Scientist: An exposed phenylalanine sits among basic residues on this target, a bacterial HTH hxlR-type domain-containing protein. We start from an 81-residue helical minibinder.

Target: MNRTDIQNGSYADCPIRMILARISDKWSILTLFTLTQAPVMRFNELQKTIPDISQKMLTVTLRTLEEDGLVKRQIYAQVPPKVEYSLTDRAMSLLPHINSLISWAQENMDDIINDRKTRRGK

Starting binder: MSEKIMRKLMRAARKGDRDDIQGGFYNLVDAAGEKPLTKEEQERLARFLKKVVRNLPPEFKEEREELEEIIEAIEKYIASQ

Predicted structure:
């Protein structure tokens, strides 16, 4: 991303904006990390494991992640039928970078919050 | 098979709410997969899914195709018994 891309209004199509949107989305992050717990998970397993997520929110989250190539959905047309979700190689390569950001936040946010209080409203 | 799950999915199909159709379908599949289905339960499931397909808005082609694959698999399995 460079200054010209931002000035021309092309930021909306930028891959960086898409990644930042996923990082900022609580449900996307929770779903991705939940999927690291097993090779595959079913829809109800994910819903049970992720606190407070609704059926609709999980559905939207999984579809968005699938569209971004971060989650794979596999349907087995068998009896009984089965649907499974797993992480793609792309998601596996992304997660260490997200972990690094989380670690940075854990190390710095108390100081940032304290600095903000000191500067804003003594 | 939970009648609550089936009613919720049918309402979503009639309303045309894509997210509730997809989520309801996955919830139904997981419930159906908890234990082996009797022949009667398989027949009921196939009939119910056909009803859902008839109520889907025309723009939901991917959802229709997925449901039809499941229906075909169930009917084929029933015929082999």
């Amino acid at each position: 991303m460079n200054r010209t891309d931002i000035q021309n209004g092309s930021y909306a199509d930028c891959p960086i904006r898409m990644i930042l949107a996923r990082i900022s989305d609580k449900w996307s992050i929770l779903t991705l990390f939940t999927l690291t717990q097993a090779p595959v998970m079913r829809f109800n397993e994910l819903q049970k494991t992720i606190p407070d997520i609704s059926q609709k929110m999980l559905t939207v989250t999984l579809r968005t992640l699938e569209e971004d190539g971060l989650v794979k959905r596999q349907i087995y047309a068998q009896v009984p039928p089965k649907v499974e979700y797993s992480l793609t190689d792309r998601a596996m390569s992304l997660l260490p970078h997200i972990n690094s950001l989380i670690s940075w936040a854990q190390e710095n946010m108390d100081d940032i919050i304290n600095d903000r209080k000191t500067r804003r409203g003594k | 098979m939970s009648e609550k799950i089936m009613r919720k999915l049918m309402r979503a199909a009639r309303k045309g709410d894509r997210d509730d159709i997809q989520g309801g379908f996955y919830n139904l599949v997981d419930a159906a997969g908890e234990k082996p289905l009797t022949k009667e339960e398989q027949e009921r499931l196939a009939r119910f899914l056909k009803k859902v397909v008839r109520n889907l808005p025309p723009e939901f082609k991917e959802e229709r195709e997925e449901l039809e694959e499941i229906i075909e698999a169930i009917e084929k399995y029933i015929a082999s018994q």

Colleague: That is the target's Phe43, next to a hairpin whose tip runs from Ala77 to Pro81. All structures and outcomes here come from a predictive model, so real binding may differ.

Scientist: What does the swap E69V do in the binder's fourth helix?

Colleague: It is predicted to bind better and becomes the reference. Glu69 lay against the target's Ala77, whereas valine only grazes it, and binder Ile70 loses its contact there too. Removing a charge beside a nonpolar surface may help, but the contacts don't explain the gain.

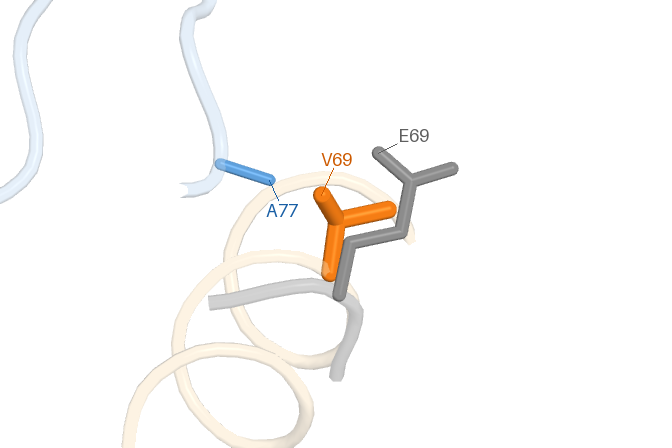
Close-up of E69V with target Ala77, showing the old side chain in gray, the new one in orange and the target in blue. Only one of the repeated predictions is pictured each time, with dashes for its possible hydrogen bonds; the text goes by what most predictions agree on, which may be fewer bonds.

Scientist: And D19Y, in the second helix?

Colleague: It scores about level, so the reference stays. Asp19 rests against the target's Lys56 and Val60 and forms a salt bridge with Arg63. Tyrosine touches all three plus Thr59. Binder Gln22 loses its hydrogen bond to Arg63, while binder Glu62 picks up a salt bridge there, so gains and losses may cancel.

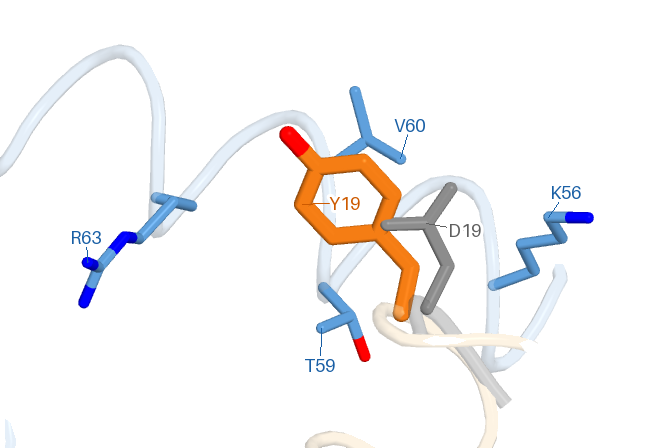
D19Y with target Lys56, Thr59, Val60 and Arg63.

Scientist: What about D30F, further along that helix?

Colleague: That is expected to hurt badly. Asp30 lies against the target's Arg42 and Asn44 and hydrogen-bonds to the backbone of Phe43 and Asn44. Phenylalanine cannot make those bonds, which may be why the model finds no reliable placement for this mutant.

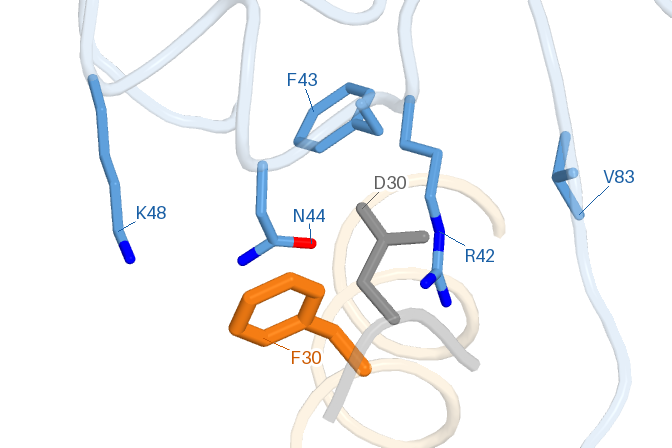
D30F with target Arg42, Phe43, Asn44, Lys48 and Val83.

Scientist: How does Y26L fare, one turn earlier?

Colleague: This mutant is predicted to bind far better and takes over as the reference, with Val69 retained. Tyr26 touched the target's Phe43, Val83 and Arg73, hydrogen-bonding to the arginine. Leucine nestles against Phe43, Val83 and Tyr85. Binder Glu62 loses its salt bridge to Arg73, but binder Asp20 gains one to Lys56, and Ile70 reaches the target's Ile75. A compact hydrophobic side chain probably lets the surfaces settle together more snugly.

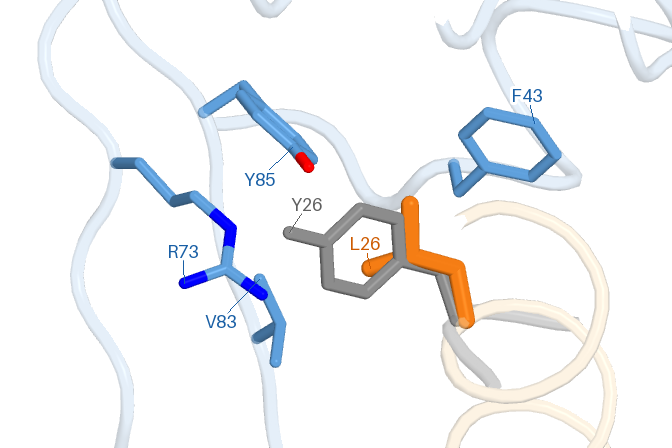
Y26L with target Phe43, Arg73, Val83 and Tyr85.

Scientist: What happens with V69I?

Colleague: No real change is predicted, and valine stays. Both side chains only brush the target's Ala77, so the extra carbon seems to find little to do.

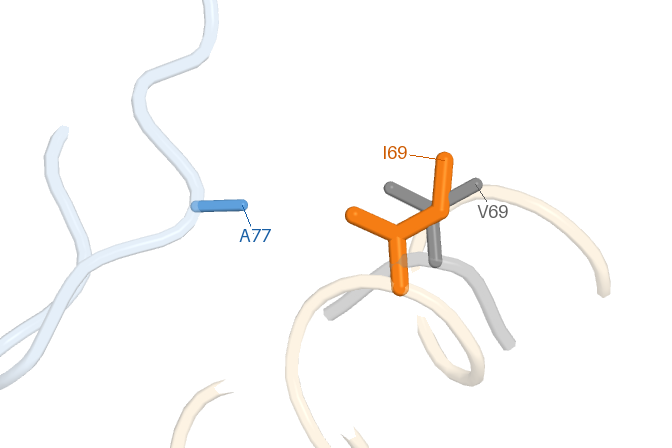
V69I with target Ala77.

Scientist: And N27F, in the second helix?

Colleague: It scores far below the reference. Asn27 hydrogen-bonds to the target's Gln55, while phenylalanine gives that up and leans on Asn44. A nonpolar ring seems a poor partner for these amides.

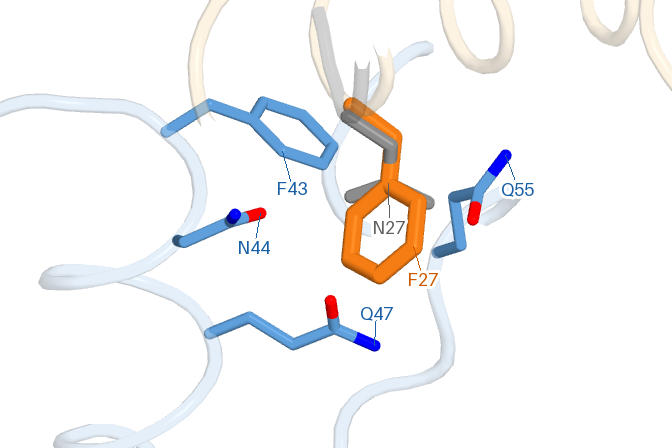
N27F with target Phe43, Asn44, Gln47 and Gln55.

Scientist: What does E66Q do in the fourth helix?

Colleague: Predicted binding is much worse. Glu66 forms a salt bridge with the target's Arg73 and touches Ile75. Glutamine keeps only the Ile75 contact, and the binder's Asp20 and Ile70 lose Lys56 and Ile75 respectively. The two side chains are nearly the same size, which points to the charge.

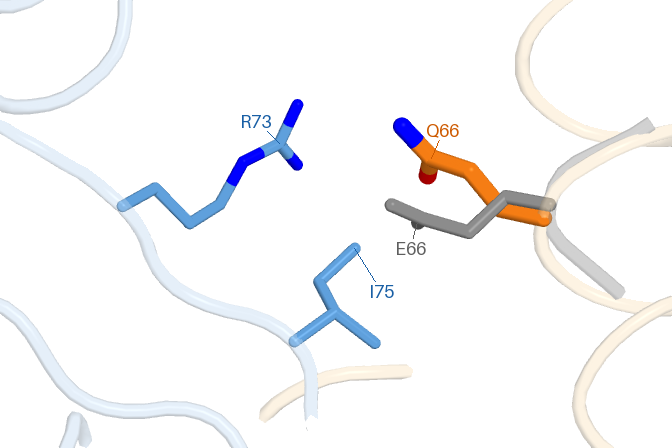
E66Q with target Arg73 and Ile75.

Scientist: How about V29F, in the second helix?

Colleague: The swap is expected to hurt a great deal. Val29 sits against the target's Pro81 and Lys82, but phenylalanine reaches only Pro81. Binder Glu66 and Ile70 both leave the target's Ile75, and binder Asp20 loses its salt bridge. The ring may be propping the binder away from the hairpin.

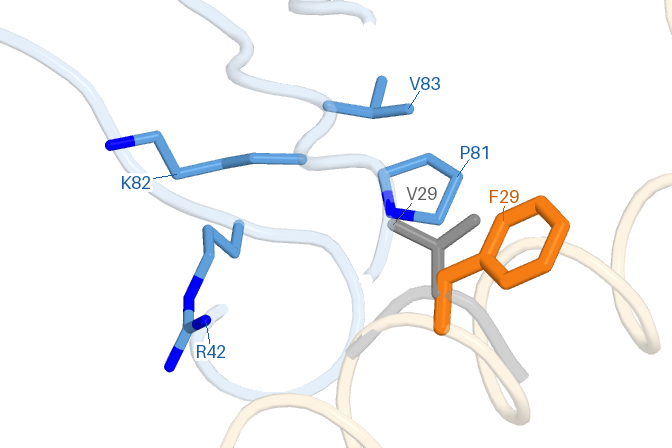
V29F with target Arg42, Pro81, Lys82 and Val83.

Scientist: And L26K?

Colleague: It falls far below the reference. Leucine's fit against the target's Phe43, Val83 and Tyr85 gives way to a complex the model cannot place with confidence. Lysine would bring a positive charge into a hydrophobic patch beside the target's Arg73, which is probably costly.

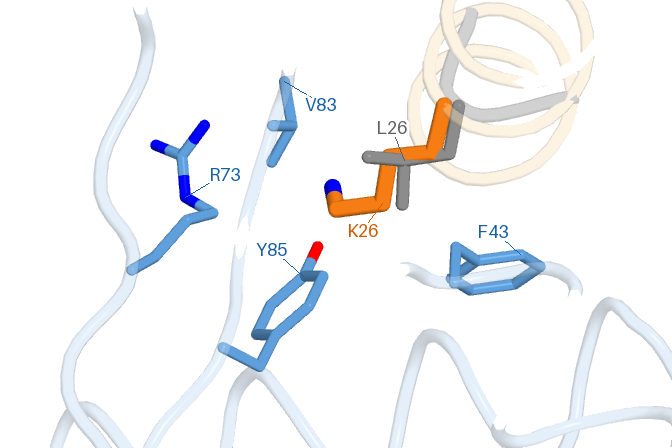
L26K with target Phe43, Arg73, Val83 and Tyr85.

Scientist: What about L26S?

Colleague: This mutant is predicted to bind much worse. Serine still touches the target's Phe43 and makes hydrogen bonds to Arg73 and Tyr85, but it loses Val83. Binder Arg18 also moves near the like-charged target Arg63. Hydrogen bonds apparently cannot replace leucine's hydrophobic bulk here.

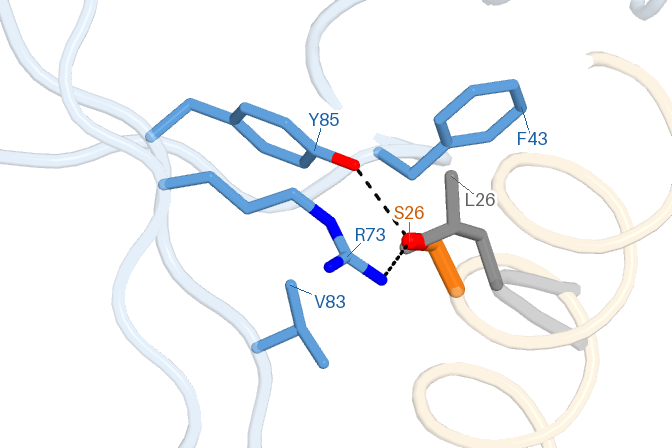
L26S with target Phe43, Arg73, Val83 and Tyr85.

Scientist: What is the prediction for D30P?

Colleague: It scores far lower, and no dependable binding arrangement emerges. Proline can distort a helix and, like phenylalanine, has no side-chain oxygen for the target backbone at Phe43 and Asn44. Together, the two swaps suggest that aspartate's hydrogen bonds anchor the binder.

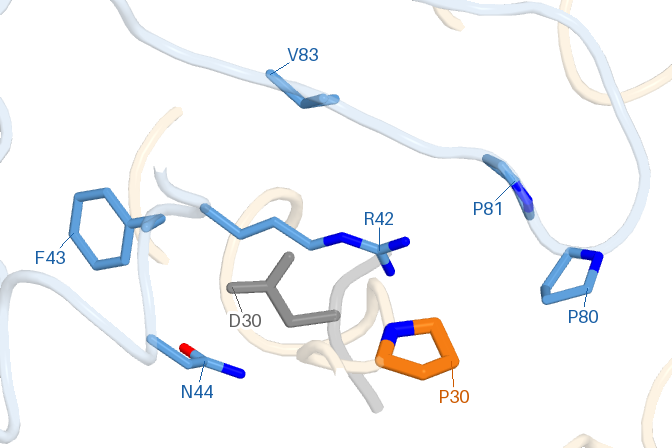
D30P with target Arg42, Phe43, Asn44, Pro80, Pro81 and Val83.

Scientist: And I70R, in the fourth helix?

Colleague: That is expected to hurt severely. Ile70 spans the target's Ile75, Ala77 and Pro81, while arginine keeps only Ile75. The binder's Leu26 and Val29 also lose the target's Tyr85 and Lys82. A long, charged side chain seems ill suited to this nonpolar face of the hairpin.

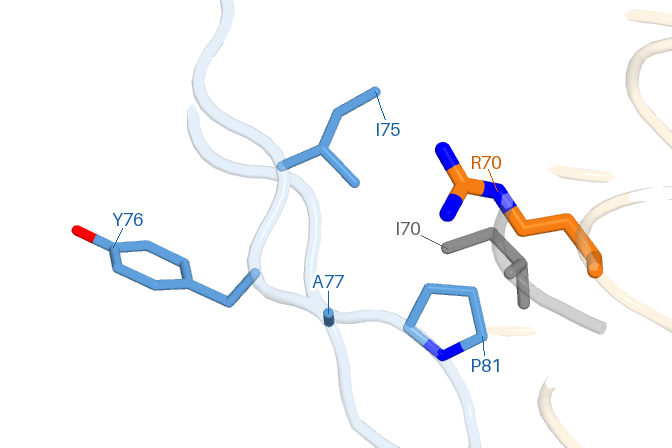
I70R with target Ile75, Tyr76, Ala77 and Pro81.

Scientist: What does R18L do at the start of the second helix?

Colleague: The mutant is predicted to bind far worse. Arg18 only skims the target's Arg63, whereas leucine rests against it, and binder Asp20 loses its salt bridge to Lys56. Removing a positive charge near an arginine would ordinarily be favorable, and the contacts don't account for so large a drop.

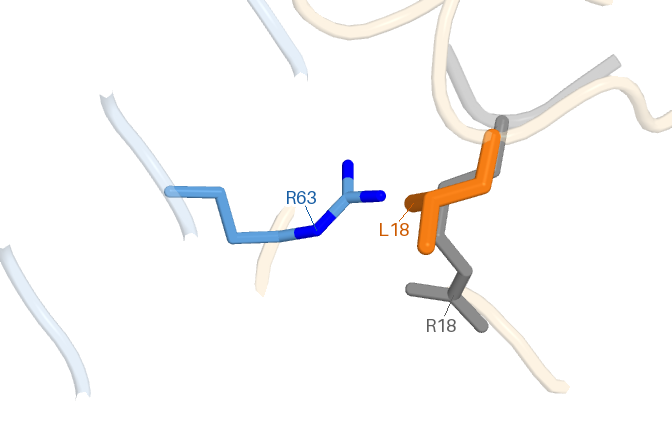
R18L with target Arg63.

Scientist: How does A73Y fare, in the fourth helix?

Colleague: It scores about the same, and alanine stays. Ala73 touches only the target's Ala77. Tyrosine adds Gln78, Val79 and a hydrogen bond to the Ala77 backbone, and several other binder residues reach Pro80. However, the binder's Asp20, Leu26 and Val29 lose the target's Lys56, Tyr85 and Lys82. Gains at the hairpin tip seem to be paid for elsewhere.

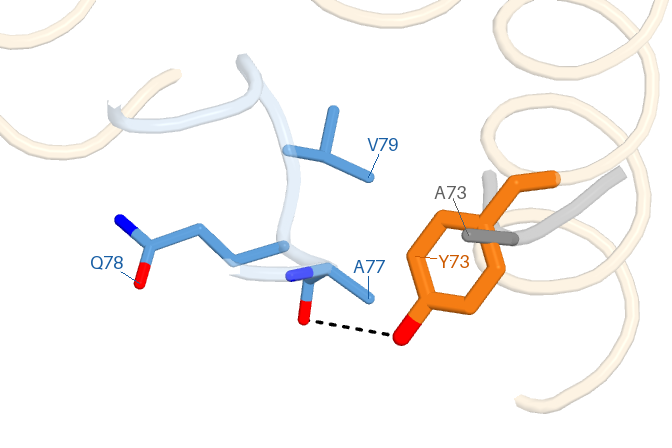
A73Y with target Ala77, Gln78 and Val79.

Scientist: And N27P?

Colleague: It lands far below the reference, with no convincing complex predicted. Like phenylalanine, proline cannot make Asn27's hydrogen bond to the target's Gln55, and it may also kink the helix carrying Leu26 and Asp30.

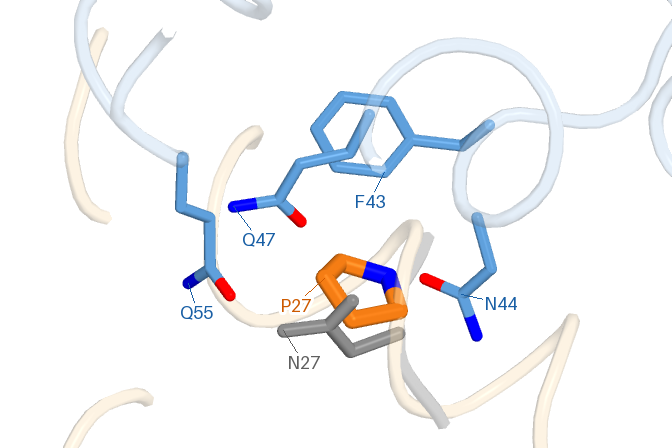
N27P with target Phe43, Asn44, Gln47 and Gln55.

Scientist: What about D19E?

Colleague: It is expected neither to help nor to hurt, so aspartate stays. Glutamate keeps the contacts with the target's Lys56 and Val60 but drops the salt bridge to Arg63. As with tyrosine, that bridge looks dispensable.

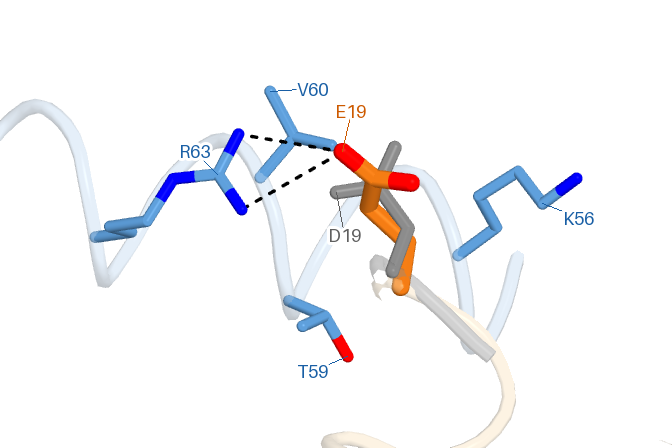
D19E with target Lys56, Thr59, Val60 and Arg63.

Scientist: Which design comes out best overall?

Colleague: Y26L/E69V, which has a confidently modelled interface and is predicted to bind far better than the starting design.

Final binder: MSEKIMRKLMRAARKGDRDDIQGGFLNLVDAAGEKPLTKEEQERLARFLKKVVRNLPPEFKEEREELEVIIEAIEKYIASQ

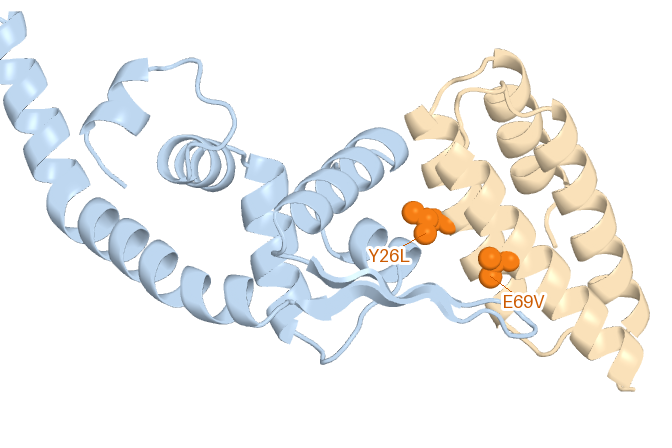
The final complex, with the target in pale blue, the binder in pale orange and the side chains that differ from the start as orange spheres.

Scientist: So what does this target want from a binder?

Colleague: The predictions favor a hydrophobic center with well-matched polar partners around it. Binder position 26 does best with leucine against the target's Phe43, Val83 and Tyr85, ahead of tyrosine, lysine or serine. Compact, nonpolar Val29 and Ile70 suit the hairpin. Around them, the model favors Asp30 for the target backbone at Phe43 and Asn44, Asn27 for Gln55, and a negative charge at 66 for Arg73.

Binder positions 19 and 73 tolerate the swaps tried, and 69 prefers valine or isoleucine to glutamate. Arg18 is better kept, though the reason is unclear. The predictions argue against phenylalanine at 27, 29 or 30, proline at 27 or 30, and positive charge at 26 or 70.